# Substitutions in a minibinder against a Bro-N domain-containing protein

A tyrosine on one of the target's helices is the landmark of this site, offering both a ring to pack against and a hydroxyl for hydrogen bonding. The target is a Bro-N domain-containing protein, and its partner here is an 83-residue helical minibinder. All structures and binding changes below come from a computational model, not from measurement.

Target: MDKELILNLQNRFNDISNVLEDSDVEFWYGRDLQKILGYDRWENFSNVIEKAKKACQNSKIELSDHFRDVTKMVKLGSGAVREIVDIILTRYACYLITRSHRPPMGMHTRTTTAI

Starting binder: MPSLEEEVEAAIKAIKNGDFSVLDEIAESEKPTKRQIKKMAKILKKVVKSGNESKITRAQLHMDIFIEKNPDLKKELYELLEQ

The two are predicted to dock like this:
């Protein structure tokens, strides 16, 4: 029987979730979701995020409750420090992103090839 | 008239091309029918068996939203997934 099916559905996406130890608040980093969805370039994924934000606004749901832009500093192999952008997402934001993750021509082909 | 299996096969064909509209409609449904719940379960099973992580993630999020909107249907959906 397919009891493992439910476990498979709750695998990698839940594995990249972040939860404060003393709370039930889940969140995801956009960079982690980008990897699961198979986007090589952040710029292409950012376009999908912007579509999801529009869907959120059209539903009259407060954008800041579900999407929060963040930055972090990373150290390069040279020792130089560089600022990169990320975004903090709720589960609902992730859902809207996956609805907005429709393969344009080329993107579907690239995603299929990369997988 | 298409059978349930024919509708599922058409949905899987669309999903292979990145078109999740059948799952979109079920997840956004205000009052899902028993046929829709069965269709969702069959689609979810086939997507998981495909092994495509991106499509599995999308399917999981559709299921999560469906359950959030319809908590009373969670048991029925899980029972169908376990068949």
């Amino acid at each position: 029987m397919d009891k493992e099916l439910i476990l498979n559905l709750q695998n990698r996406f839940n594995d990249i979730s972040n939860v404060l130890e003393d709370s039930d608040v889940e969140f995801w980093y956009g960079r982690d979701l980008q990897k699961i969805l198979g986007y090589d370039r952040w710029e292409n994924f950012s376009n999908v995020i912007e579509k999801a934000k529009k869907a959120c606004q059209n539903s009259k749901i407060e954008l800041s409750d579900h999407f929060r832009d963040v930055t972090k500093m990373v150290k390069l192999g040279s020792g130089a420090v560089r600022e990169i952008v990320d975004i903090i997402l709720t589960r609902y934001a992730c859902y809207l992103i996956t609805r907005s993750h429709r393969p344009p021509m080329g993107m579907h082909t690239r995603t299929t090839t990369a997988i | 008239m298409p059978s349930l299996e024919e509708e599922v096969e058409a949905a899987i064909k669309a999903i292979k091309n990145g078109d999740f509209s059948v799952l979109d409609e079920i997840a956004e449904s205000e009052k899902p029918t028993k046929r829709q719940i069965k269709k969702m379960a069959k689609i979810l099973k086939k997507v998981v068996k495909s092994g495509n992580e991106s499509k599995i993630t999308r399917a999981q999020l559709h299921m999560d939203i469906f359950i959030e909107k319809n908590p009373d249907l969670k048991k029925e959906l899980y029972e169908l997934l376990e068949q």

That tyrosine is Tyr95. The binder's helix 4 lies against it and against the target's Leu9, Phe13 and Leu37, while binder carboxylates pair with target Arg91, Arg99 and Arg102. Each variant is built on, and compared with, the best design so far, called the parent.

## p.Glu82Arg

Once p.Glu82Arg is introduced, the binder is predicted to bind more loosely. Glu82, on binder helix 5, rests against target Lys3, whereas the arginine variant cannot be placed reliably. Putting a positive charge beside that lysine is a plausible cause.

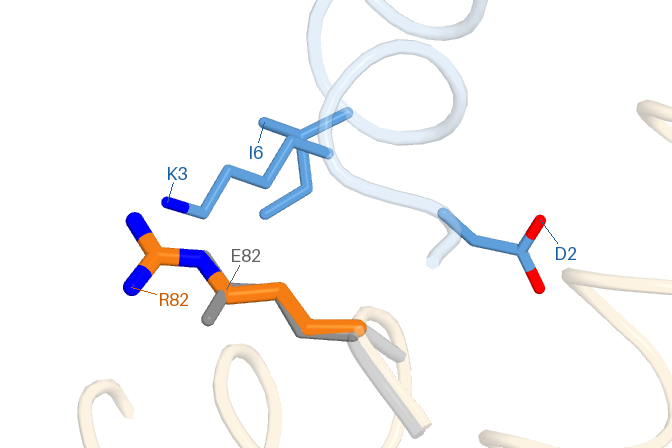
p.Glu82Arg laid onto the parent's pose, with the old side chain gray, the new one orange, and target Asp2, Lys3 and Ile6 blue. The close-ups each come from a single predicted structure, whose polar contacts are dashed; some don't hold up in repeat predictions, and the text doesn't count them.

## p.Thr57Leu

Against the target, p.Thr57Leu is predicted to perform worse than the parent. Thr57 on binder helix 4 fits against target Phe13 and Ile36, and no dependable complex emerges with leucine. Although these neighbors are hydrophobic, the space may be tailored to threonine.

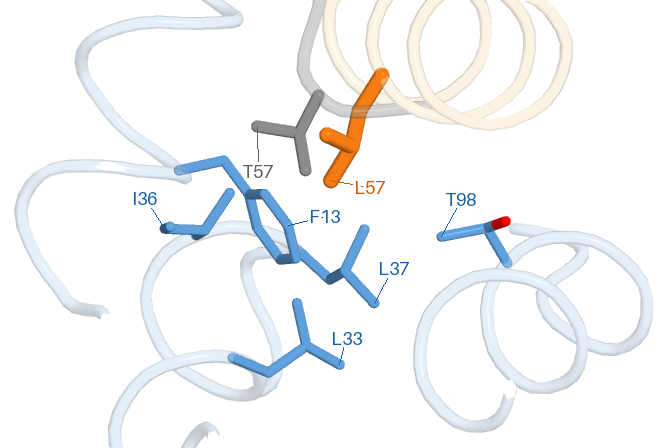
p.Thr57Leu among target Phe13, Ile36 and Leu37.

## p.Val48Phe

Under p.Val48Phe, the interface is expected to weaken. Val48 on binder helix 3 meets target Leu5 and Leu9, but with phenylalanine the binder's position becomes uncertain. An aromatic ring probably needs more room than these helices leave.

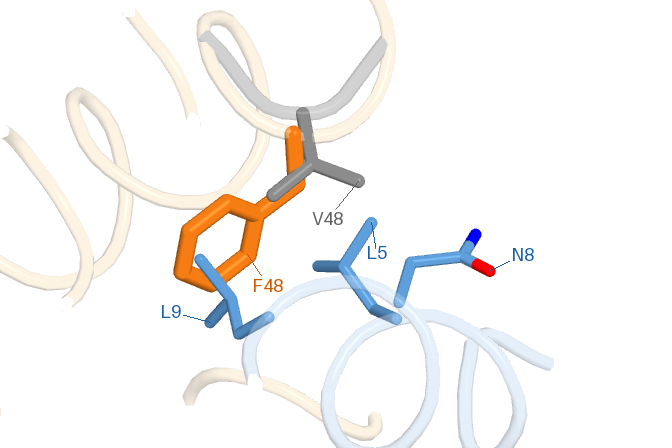
p.Val48Phe laid onto the parent's pose, beside target Leu5, Asn8 and Leu9.

## p.Glu82His

p.Glu82His seems to diminish predicted affinity. The model finds no convincing arrangement once histidine replaces the glutamate beside target Lys3. Histidine is mostly neutral, so losing the negative charge could explain both this result and the arginine one.

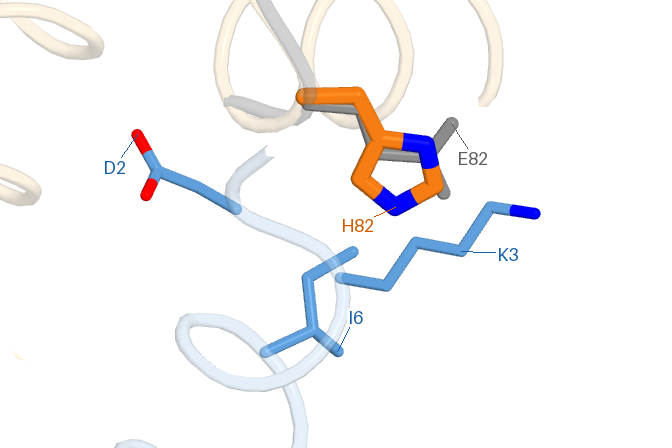
p.Glu82His laid onto the parent's pose, near target Asp2, Lys3 and Ile6.

## p.Val48Leu

The p.Val48Leu form is predicted to grip the target less tightly. Valine's fit against target Leu5 and Leu9 again gives way to an unresolved complex. Leucine adds just one carbon and moves the branch outward, which suggests that this position needs a compact shape as well as hydrophobicity.

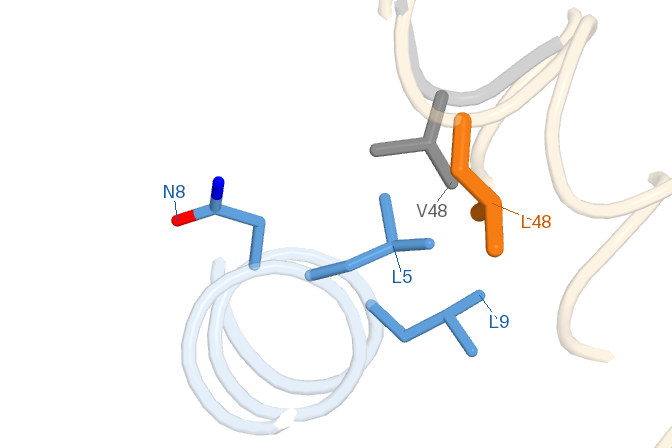
p.Val48Leu beside target Leu5, Asn8 and Leu9.

## p.Arg58Leu + p.Gln60Met

As for p.Arg58Leu + p.Gln60Met, the pair weakens computed affinity. From binder helix 4, Arg58 hydrogen-bonds to the backbone of target Thr98, and Gln60 to that of target Leu9. Neither hydrophobic replacement is suited to such bonds, and the variant has no trustworthy placement. The two effects cannot be separated, and the starting design remains the parent.

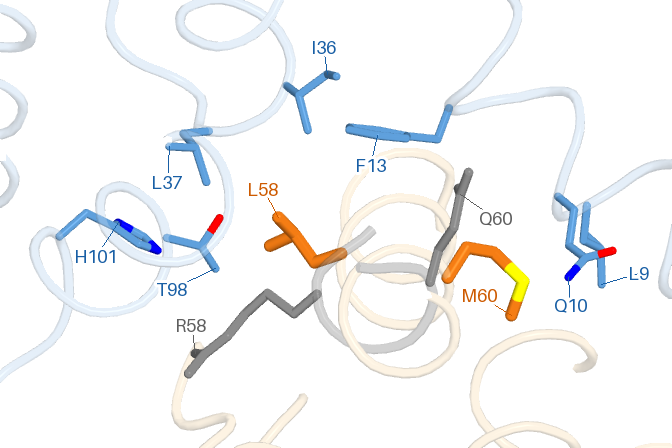
p.Arg58Leu + p.Gln60Met with target Leu9, Phe13, Thr98 and His101.

## p.Glu53Gln + p.Ser54Ala

Once p.Glu53Gln + p.Ser54Ala is introduced, the binder is predicted to bind more tightly. Both helix 4 positions keep their partners, Gln53 against target Arg12 and Ala54 against target Leu37, although binder Gln60 loses its backbone hydrogen bond.

Alanine may suit a leucine neighbor better than serine's hydroxyl does, while the benefit of removing an acid beside an arginine is less obvious. Neither substitution can claim the credit alone, and both enter the new parent.

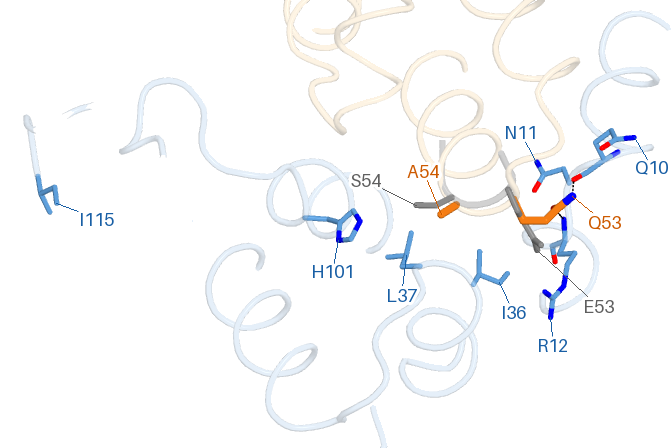
p.Glu53Gln + p.Ser54Ala near target Arg12, Ile36 and Leu37.

## p.Gln60Ile

Against the target, p.Gln60Ile performs worse than the parent in the model. Binder Gln60 only grazes target Phe13, Asn14 and Arg91, whereas isoleucine settles against target Gln10 and the binder shifts. Binder Lys45 and Lys49 reach target Asp2, and binder Asp64 hydrogen-bonds to target Gln10, but Gln53 leaves target Arg12. The new contacts apparently do not repay the rearrangement, so glutamine stays.

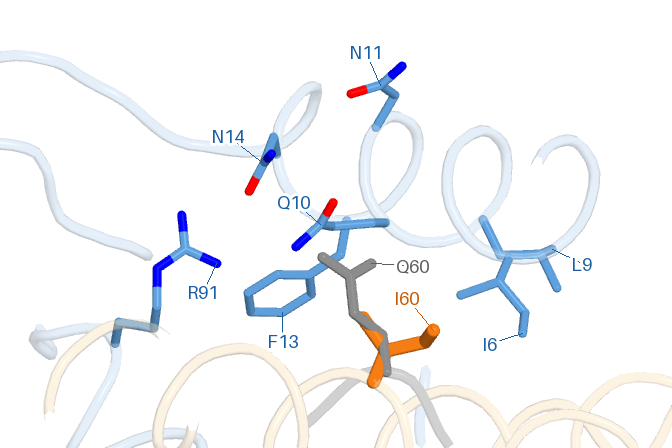
p.Gln60Ile with target Leu9, Gln10, Phe13, Asn14 and Arg91.

## p.Ala14Lys

Under p.Ala14Lys, the interface is expected to become much stronger. Neither alanine nor lysine at this site on binder helix 1 makes lasting contact with the target. Elsewhere, binder Glu28 gains packing against target Tyr95. An indirect effect on the binder's helices is possible, but the contacts do not explain so large a gain. Lys14 is carried forward.

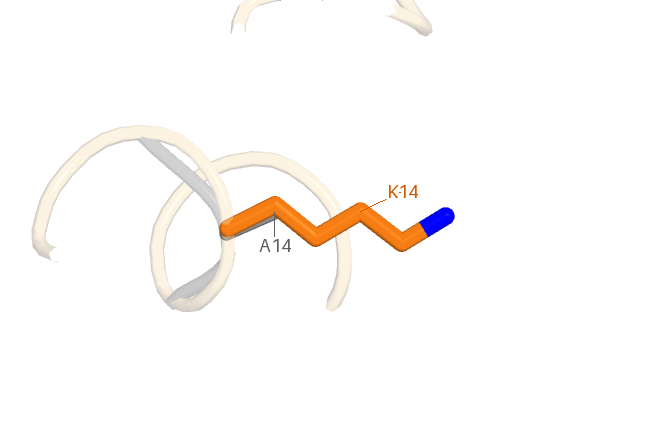
p.Ala14Lys with the old binder laid onto the new pose and no target residue close enough to draw.

## p.Gln60Ile on the Lys14 parent

Here p.Gln60Ile seems to leave predicted affinity about intact. Glutamine's glancing contacts with target Asn8, Phe13 and Asn14 give way to isoleucine packing against target Leu9 and Gln10, and binder Leu81 picks up target Ile6. The same substitution can thus fare differently in different parents. With no clear gain, it is not kept.

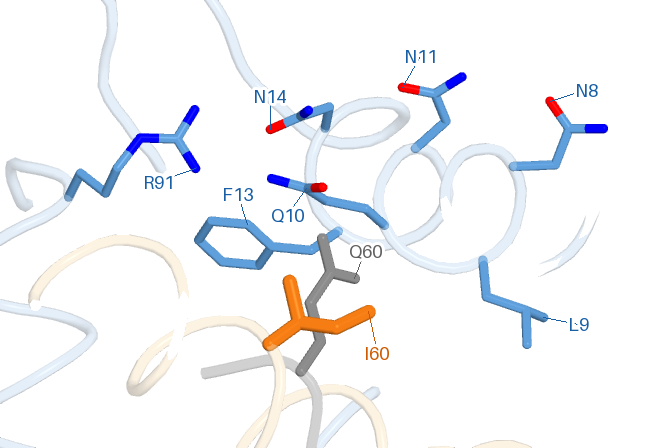
p.Gln60Ile near target Asn8, Leu9, Gln10, Phe13 and Asn14.

## p.His62Val

The p.His62Val form is predicted to grip far less tightly. His62 on binder helix 4 lies against target Tyr95 and Arg99, while valine scarcely reaches the tyrosine. The binder moves, and its Glu28 stops packing against that ring. New contacts, from binder Asp24 to target Tyr95 and from binder Arg58 to target Arg99, do not compensate. Histidine's reach and flat face probably help seat the helix.

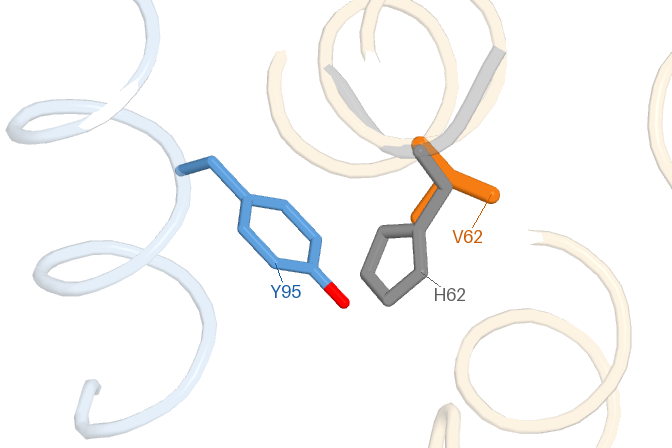
p.His62Val beside target Tyr95, with the old binder laid onto the new pose.

## p.Asp19Arg + p.Tyr78Arg

As for p.Asp19Arg + p.Tyr78Arg, it sharply weakens computed affinity. In the parent, loop residue Asp19 only brushes target Ser100 and His101, and Tyr78 on helix 5 has no persistent target partner. Those contacts do little to explain why the variant cannot be docked with confidence. Added positive charge near an arginine-rich site, or a disturbed binder fold, might be responsible.

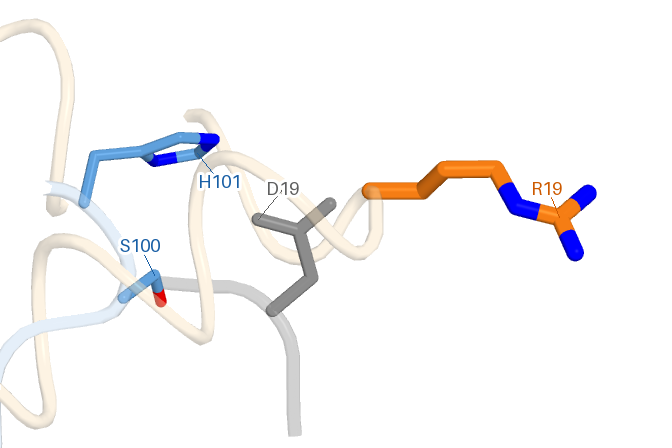
p.Asp19Arg laid onto the parent's pose, near target Ser100 and His101.

## p.Gln53Lys + p.Arg58His

Once p.Gln53Lys + p.Arg58His is introduced, predicted binding is much looser. The parent sets Gln53 against target Arg12 and bonds Arg58 to the backbone of target Thr98, but the variant's geometry is unclear. Lysine could repel the target arginine, and histidine could fall short of the backbone, so either or both may contribute.

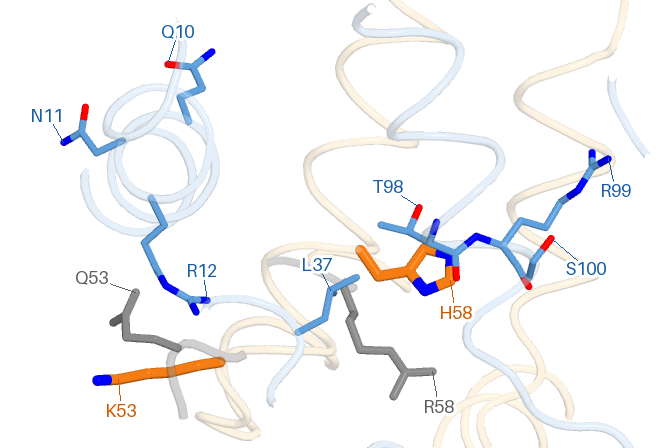
p.Gln53Lys + p.Arg58His with target Arg12, Leu37, Thr98 and Arg99.

## p.Arg58Gln

Against the target, p.Arg58Gln is predicted to perform far worse than the parent. Glutamine keeps both the backbone hydrogen bond and the packing at target Thr98. Yet the binder shifts, losing the packing of its Glu28 on target Tyr95 and its Thr57 on target Leu37. Arginine's length or charge appears to matter beyond the hydrogen bond, consistent with the paired variants carrying leucine or histidine here.

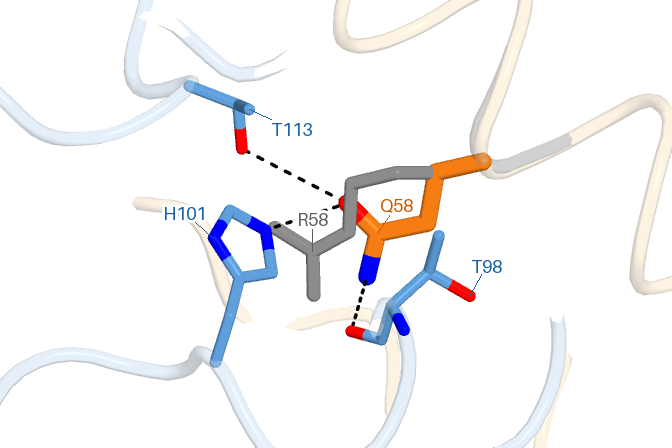
p.Arg58Gln near target Thr98, His101 and Thr113, with the old binder laid onto the new pose.

## p.Thr57Val + p.Gln60Ile

Under p.Thr57Val + p.Gln60Ile, the interface is expected to become much weaker. Binder Val57 keeps target Phe13 but trades target Leu37 for Ile36. Binder Ile60 packs against target Leu9, where glutamine made only light contacts nearby, and binder Leu81 gains target Ile6.

Because p.Gln60Ile alone is roughly neutral in this parent, suspicion falls on valine or on the combination. Valine is about threonine's size, so the hydroxyl may matter, although no hydrogen bond from it to the target is seen.

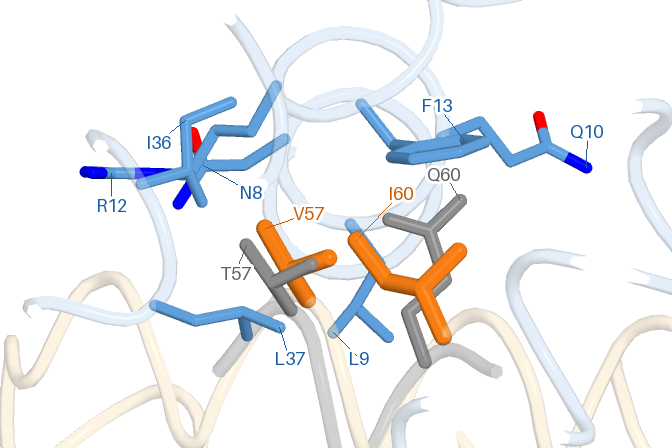
p.Thr57Val + p.Gln60Ile among target Leu9, Phe13, Ile36 and Leu37.

## p.Ile65Phe

p.Ile65Phe seems to enhance predicted affinity. In the parent, Ile65 on helix 4 packs only against target Tyr95, while phenylalanine reaches target Tyr92 as well. A broad aromatic ring plausibly spans these tyrosines better than a branched aliphatic chain. The substitution is kept.

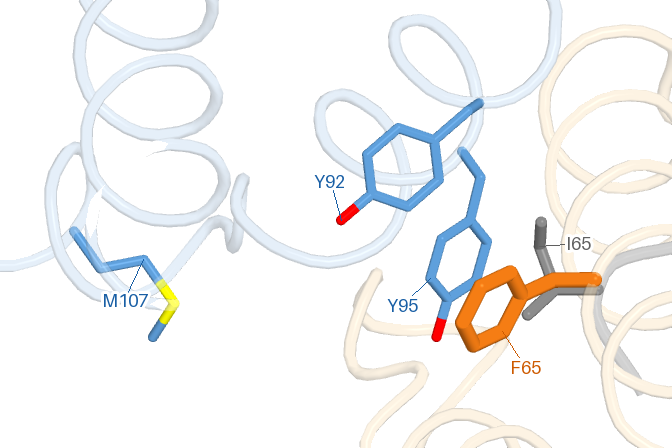
p.Ile65Phe with target Tyr92, Tyr95 and Met107.

## p.Ala14Lys + p.Glu53Gln + p.Ser54Ala + p.Ile65Phe

The best design overall carries these substitutions. Its interface is modelled with confidence, and it is predicted to bind far better than the start.

Final binder: MPSLEEEVEAAIKKIKNGDFSVLDEIAESEKPTKRQIKKMAKILKKVVKSGNQAKITRAQLHMDFFIEKNPDLKKELYELLEQ

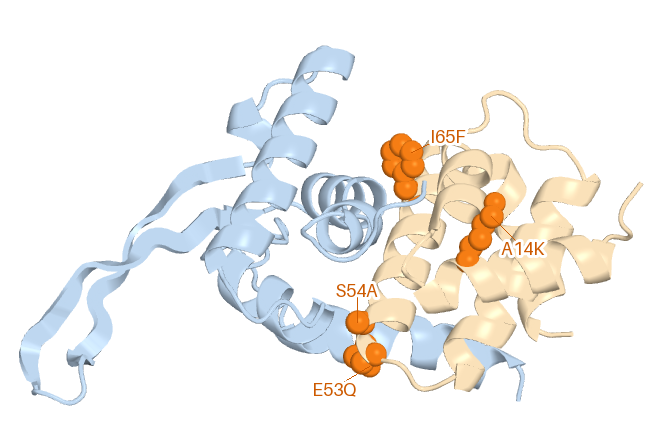
The final complex, with the target pale blue, the binder pale orange, and side chains that differ from the start as orange spheres.

## What this target wants from a binder

The predictions favor an interface carried by binder helix 4. Around target Tyr95, that means an aromatic Phe65, the ring of His62 and a hydrophobic Leu61, supported by a hydrogen bond from Glu28 on helix 2. Binder Arg58 supplies a long, charged side chain at target Thr98, and binder Glu28 and Asp64 form salt bridges with target Arg99 and Arg91, respectively.

Elsewhere they favor compact binder residues: Val48 against target Leu5 and Leu9, and Thr57 against target Phe13, Ile36 and Leu37. In the binder they also prefer Gln53 and Ala54 as a pair, glutamate at 82, and Lys14, whose benefit remains unexplained. Binder Gln60 bonds to the backbone of target Leu9 again in the final complex, and no hydrophobic replacement tried there brings a gain.

The predictions argue against enlarging binder position 48, making 57 purely hydrophobic, shortening 58 or 62, and placing arginine at 82 or at 19 and 78 together. Extra contacts alone are a poor guide, especially when the binder has to move to make them.